# Side-chain swaps in a minibinder against a Gluconobacter AlpA family protein

The target is an AlpA family phage regulatory protein from Gluconobacter.

Target sequence: MFEMSETLDQLLTAQEVAGKLRTTQSNLYRKIKAGRFPAPIQLSVRCVRWRESDVVRWLNSLPTSAPSEADLETA

Starting binder sequence: SNEDDEEMDRIADEEGVTSPRVKLIFRIAMKLAFKKGFLIIPEDMKKILRKLKKSGKPVTPKTMAEAVKEVMPGIPDNLEKEIEEKLKKNQ

Co-folded model of the target and the binder:
Amino acid sequence: MFEMSETLDQLLTAQEVAGKLRTTQSNLYRKIKAGRFPAPIQLSVRCVRWRESDVVRWLNSLPTSAPSEADLETA
Amino acid sequence: SNEDDEEMDRIADEEGVTSPRVKLIFRIAMKLAFKKGFLIIPEDMKKILRKLKKSGKPVTPKTMAEAVKEVMPGIPDNLEKEIEEKLKKNQ
């Protein structure tokens, strides 16, 4: 018996993702363009979604330390 | 309504679209498309504005929705109605 209303497969729009990150559409677009955010599921041209679990995983993978003086400035 | 509004207004200005009412209709349309799950890039915004200018028609919820549909064919058909509803509330 399967319940489809459960947790990690909820699909999010770009607006919902921007809200979770507390950022703007413009900033989200820049992260996507730079390859610094998970690739979306493309439903059709410009119509995209993200799995909530992928967004949460990405958030949890972000560094929590300040960049070093020498090395991480270019990342 | 902050950095995104400023970005949309800046793009409109670059395309020669300076009317506050046209900018309002445009921002409403872009935000509705974004809410519907479309990732709109600056090039898409420019294409929409250029289509509106080239048409020579007054910018209304109808003509805006038509221009958006041409650039993003998958957008739902009710966009015009939703723009109208948002305009009434944003008086």

All structures and effects on binding described here come from a structure prediction model and are plausible estimates, not measurements.

## Round 1: P42Y

P42Y sharply decreases predicted affinity. The binder's P42, in helix 3, rests against Y29 in a target helix, whereas the tyrosine variant cannot be placed reliably on the target. Proline offers a compact surface for an aromatic ring, and the much larger tyrosine may not fit the same space. The starting design is retained.

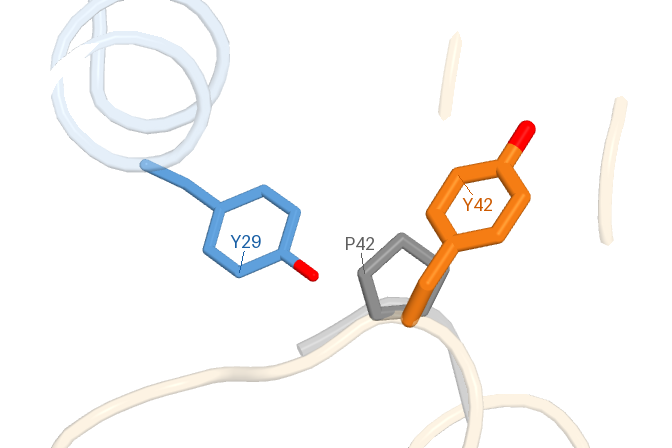
P42Y is laid onto the earlier design's pose beside target Y29, with the old side chain in gray, the new one in orange and the target in blue. These views use one predicted model apiece and draw its polar contacts as dashes; a bond that most other predictions lack is treated as absent in the text.

## Round 2: G37A

With G37A, computed binding goes down steeply, and the swap is dropped. The backbone of G37, in the binder's loop after helix 2, hydrogen-bonds to target strand residues V48 and R49. Alanine leaves the docking uncertain. Its methyl group may obstruct this close approach or disfavor a backbone shape that glycine adopts easily.

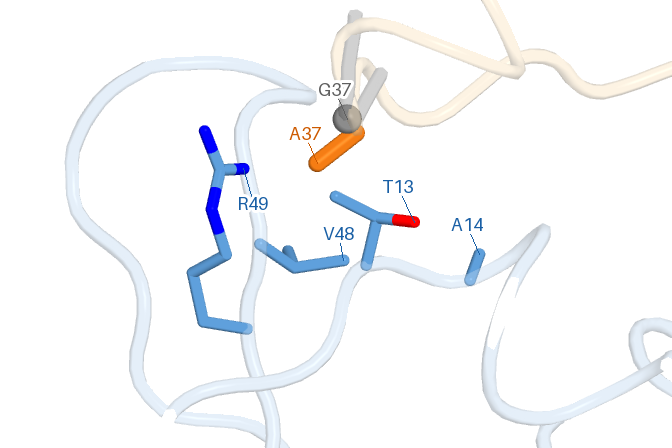
G37A is superimposed on the earlier pose with target T13, A14, V48 and R49.

## Round 3: I40P

I40P increases predicted affinity and gives a new best design so far. In the same binder loop, I40 makes a backbone hydrogen bond to target Q25. Proline only grazes Q25 in this model, but the neighboring binder residue L39 now lies against it. The proline ring plausibly holds the loop in a shape that presents L39 well.

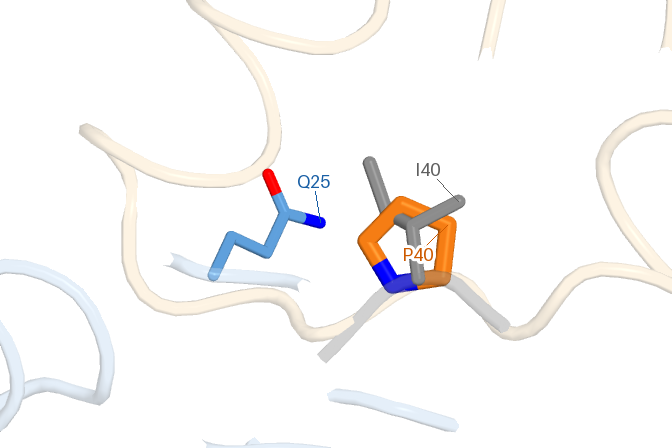
I40P is shown beside target Q25.

## Round 4: M8R

Added to I40P, M8R is computed to be favorable and is carried forward. M8, in binder helix 1, has no persistent contact with the target, while arginine forms a hydrogen bond to target Q25. A long side chain tipped with hydrogen-bond donors suits an exposed glutamine, and this added bond probably explains the gain.

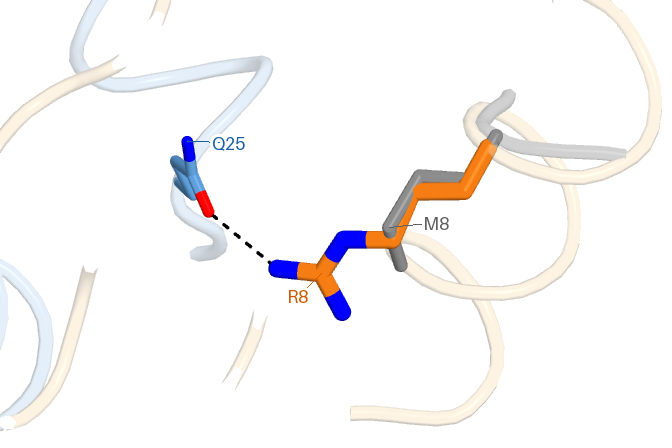
M8R is shown with target Q25.

## Round 5: P40E

The P40E variant is a much poorer predicted binder, so proline stays. Glutamate makes fuller contact with target Q25, and binder P73 gains contact with target V45. However, binder R8 loses its bond to Q25, and L39 loses its packing against target A14 and Q25. A more flexible, charged residue seems to improve its own contact at its neighbors' expense.

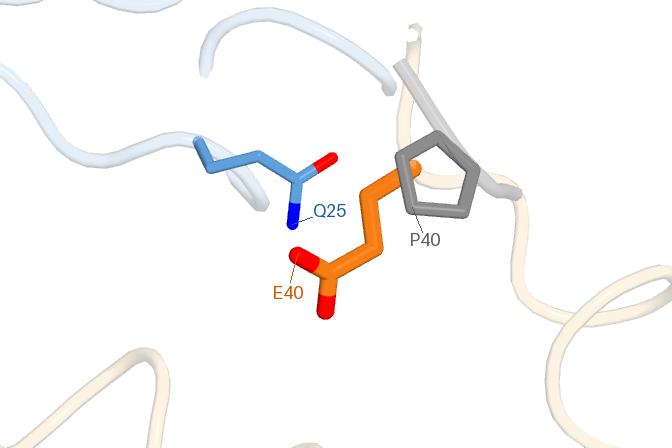
P40E is drawn next to target Q25.

## Round 6: M45G

Computed binding goes up with M45G, which joins I40P/M8R in the best design so far. M45, in binder helix 3, only brushes target Q25, and glycine makes no lasting target contact. The contacts do not explain the gain, though removing bulk might help nearby residues settle around Q25.

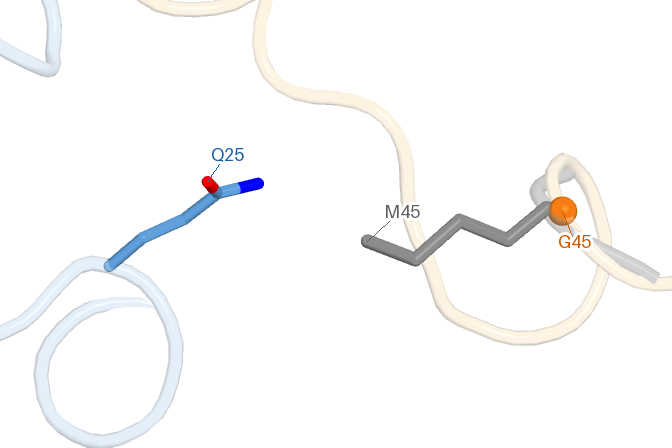
M45G is shown near target Q25.

## Round 7: V71Y

V71Y leaves predicted affinity essentially unchanged and is not adopted. At this position in binder helix 4, valine and tyrosine both make only marginal contact with target V45. The larger ring apparently finds little to engage at the edge of the interface.

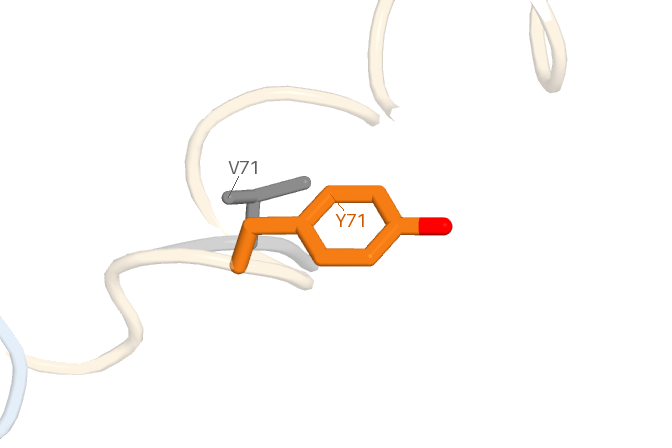
V71Y is shown with no target residue close enough to be drawn.

## Round 8: P40G

P40G is computed to be strongly unfavorable and is discarded. In the best design so far, P40 now makes a backbone hydrogen bond to target Q25. Glycine loses it and only skims target Q25 and R46, although binder P73 again gains contact with target V45. As with glutamate, the loss may reflect a loop freed from proline's constraint.

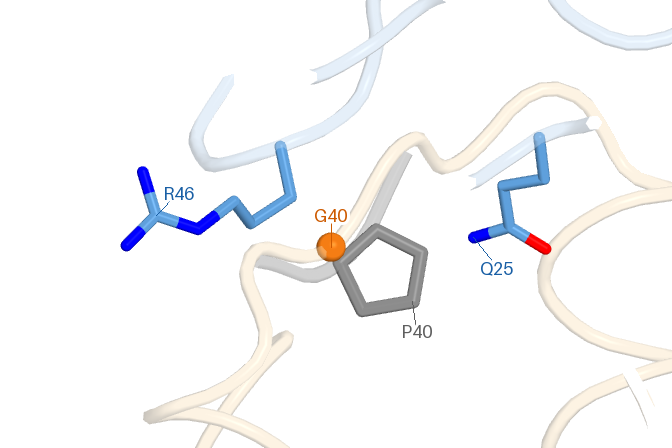
P40G is shown with target Q25 and R46.

## Round 9: D4N

Predicted affinity decreases greatly with D4N, and aspartate is kept. D4, in binder helix 1, lies against target Q25 and hydrogen-bonds to the backbone of Q25 and S26 as well as to the S26 side chain. Asparagine retains only faint contact with both residues. The two side chains are similar in size, so the site probably needs the charged carboxylate, whose oxygens can both accept hydrogen bonds.

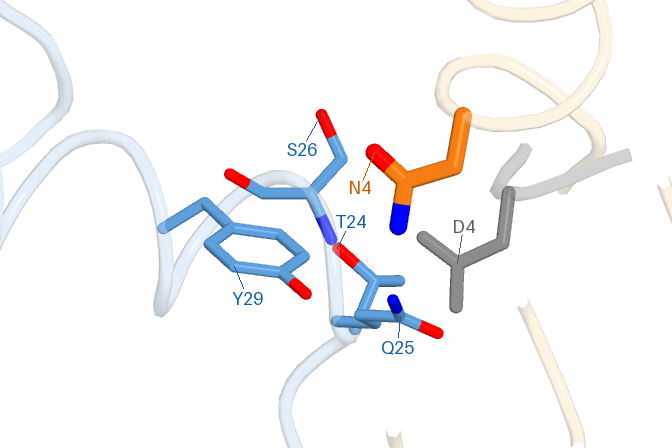
D4N is shown among target T24, Q25, S26 and Y29.

## Round 10: P40I

Restoring the original residue with P40I makes computed binding go down markedly, so proline remains. Isoleucine preserves the backbone hydrogen bond to target Q25, but binder L39 no longer lies against Q25, reversing the gain of round 3. That bond alone is evidently insufficient. Proline's advantage over isoleucine, glutamate and glycine more likely comes from shaping the loop.

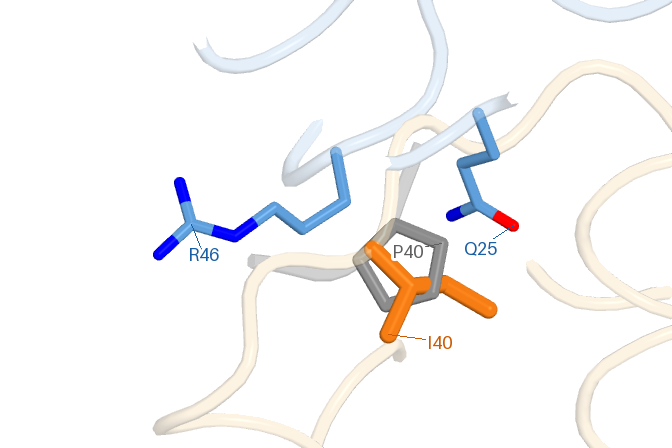
P40I is drawn with target Q25 and R46.

## Round 11: M72Q

M72Q yields a far poorer predicted binder and is set aside. M72, in the binder loop after helix 4, nestles against target R46, while glutamine holds no consistent target contact. Arginine has a hydrocarbon stem and a flat head that nonpolar groups can cover, a role for which methionine seems better suited than a polar amide.

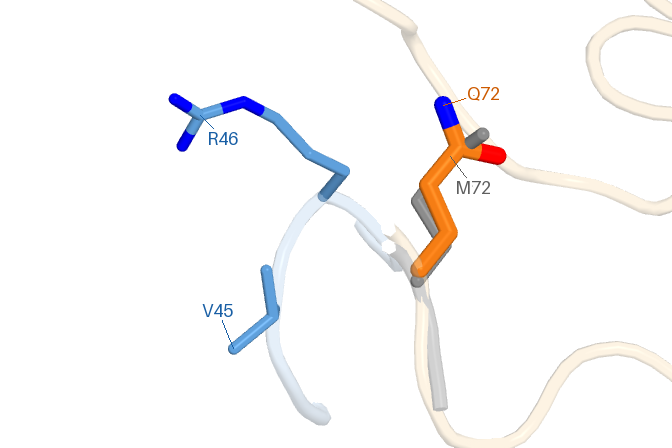
M72Q is shown near target V45 and R46.

## Round 12: F34R

F34R causes a large decrease in predicted affinity and is not kept. F34, in binder helix 2, fits against the target's helical residues A14, Q15 and Q25. With arginine, no dependable arrangement of the complex emerges. A flexible, charged side chain is probably a poor substitute for the broad nonpolar ring in this spot.

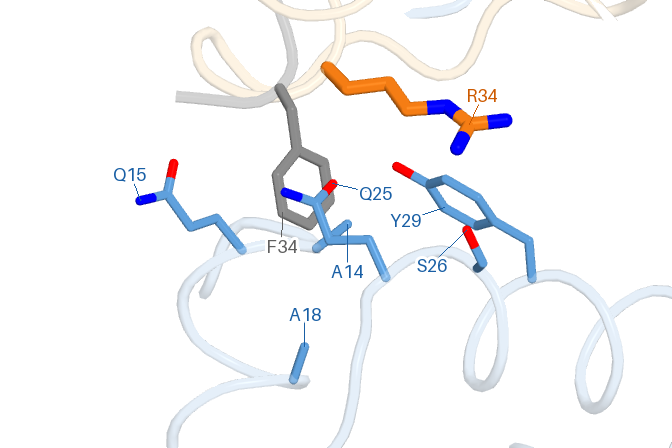
F34R is shown with target A14, Q15, A18, Q25, S26 and Y29.

## Round 13: E43Q

Computed binding stays about level with E43Q, and the best design so far is unchanged. Neither glutamate nor glutamine at this position in binder helix 3 contacts the target consistently. The negative charge therefore appears dispensable.

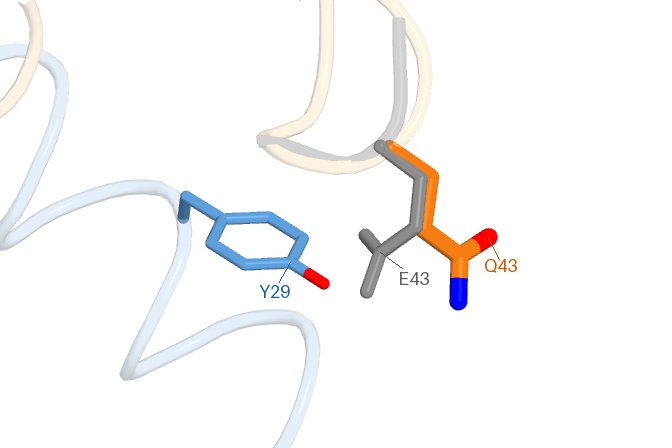
E43Q is shown near target Y29.

## Round 14: E43I

E43I is computed to be highly unfavorable, so glutamate stays. E43 has no regular target contact to lose, yet the isoleucine variant has no trustworthy placement, a result the contacts do not explain. Since glutamine is tolerated, the branched, nonpolar shape may be at fault, perhaps by disturbing helix 3.

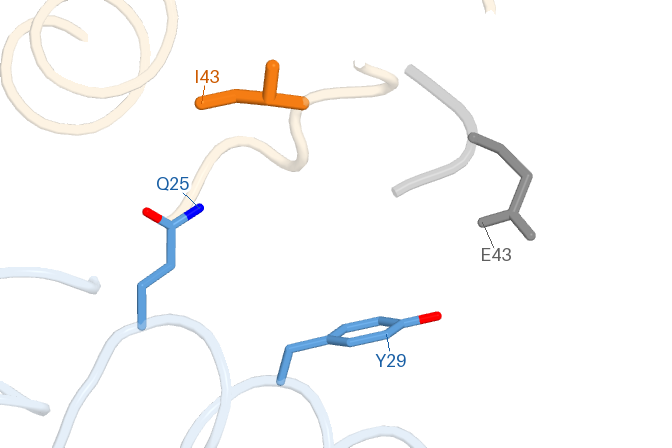
E43I is laid onto the earlier pose with target Q25 and Y29.

## Round 15: F38D

With F38D, predicted affinity decreases drastically, and the swap is dropped. F38, in the binder loop after helix 2, covers target R46 and C47. Aspartate leaves the complex poorly defined, even though its charge could in principle complement R46. Nonpolar coverage seems to matter more here than charge pairing.

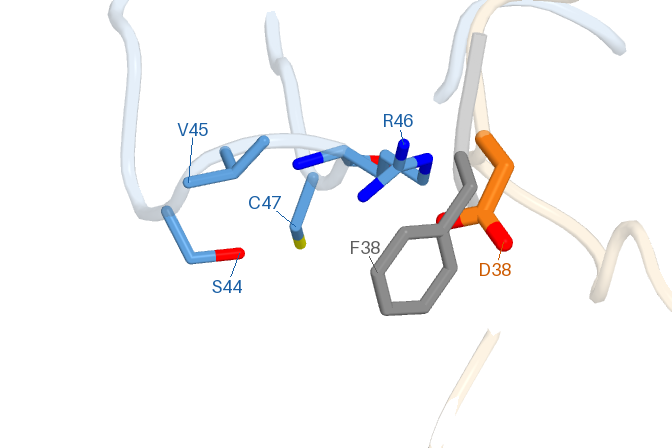
F38D is shown with target S44, V45, R46 and C47.

## Round 16: F38V

The F38V variant is a much poorer predicted binder, and phenylalanine is retained. Valine still contacts target R46 but loses C47. Together with the aspartate result, this suggests that the position needs a side chain both nonpolar and large enough to span the two residues.

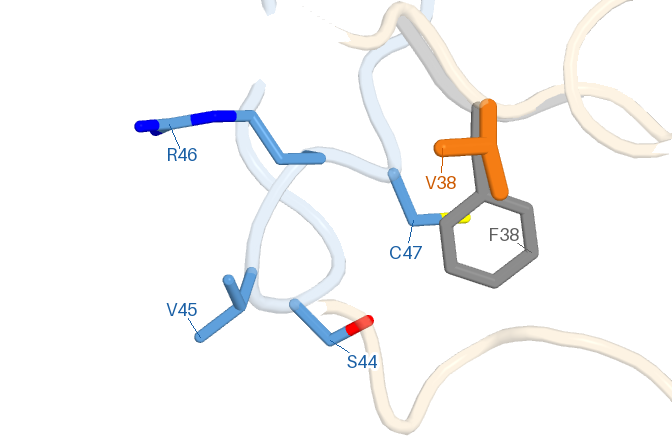
F38V is drawn beside target S44, V45, R46 and C47.

## Round 17: E3M

Computed binding goes down heavily with E3M, which is not adopted. E3, in binder helix 1, touches target T24 and forms a salt bridge with target R30. Methionine instead lies against R30 and makes a backbone hydrogen bond to target S26, and binder D4 also gains contacts with S26. Meanwhile, binder L39 loses its packing on target A14 and Q25. The new contacts apparently cannot offset the lost salt bridge and the disturbed loop.

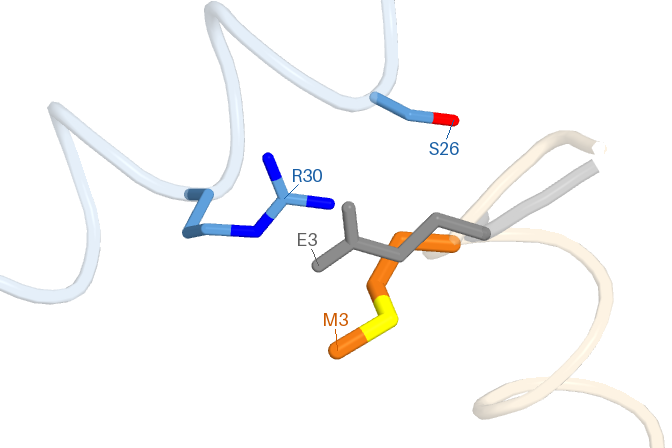
E3M is shown with target S26 and R30, with the old binder laid onto the new pose.

## The final design: M8R/I40P/M45G

The best design overall carries M8R/I40P/M45G. It is a far better predicted binder than the starting design, and its interface is modelled with confidence.

Final binder sequence: SNEDDEERDRIADEEGVTSPRVKLIFRIAMKLAFKKGFLPIPEDGKKILRKLKKSGKPVTPKTMAEAVKEVMPGIPDNLEKEIEEKLKKNQ

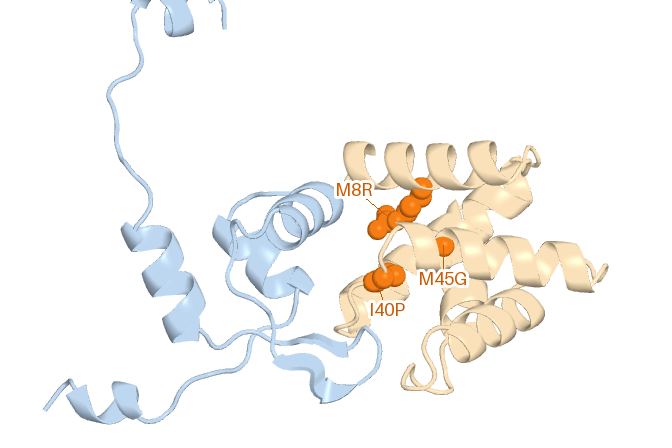
The final complex is shown with the target in pale blue, the binder in pale orange and the side chains that differ from the start as orange spheres.

## What the predictions favor for this target

Target Q25 is a hub, contacted by binder D4, R8, F34, L39 and P40. From helix 1, the predictions favor charged side chains: glutamate at 3 to pair with target R30, aspartate at 4 to accept hydrogen bonds from Q25 and S26, and arginine at 8 to reach Q25.

In the middle of the binder, they favor phenylalanine at 34 against target A14, Q15 and Q25, and glycine at 37 beside the target strand. Proline is preferred at 40, probably because it positions L39, and at 42, against target Y29. Glycine outperforms methionine at 45, for reasons that remain unclear.

Target R46 is the other hub, where the predictions favor nonpolar cover from a large ring at binder position 38 and methionine at 72. Binder I41 also contacts R46, L39 bonds to its backbone and D44 forms a salt bridge with it, although no swap tests these three.

The changes to avoid are added bulk at 37 or 42, loss of the acid at 3 or 4, polar replacements at 34, 38 or 72, a smaller side chain at 38, and loss of proline at 40. Position 71 tolerates tyrosine, and 43 tolerates glutamine but not isoleucine, so a residue without target contacts is not necessarily free to change.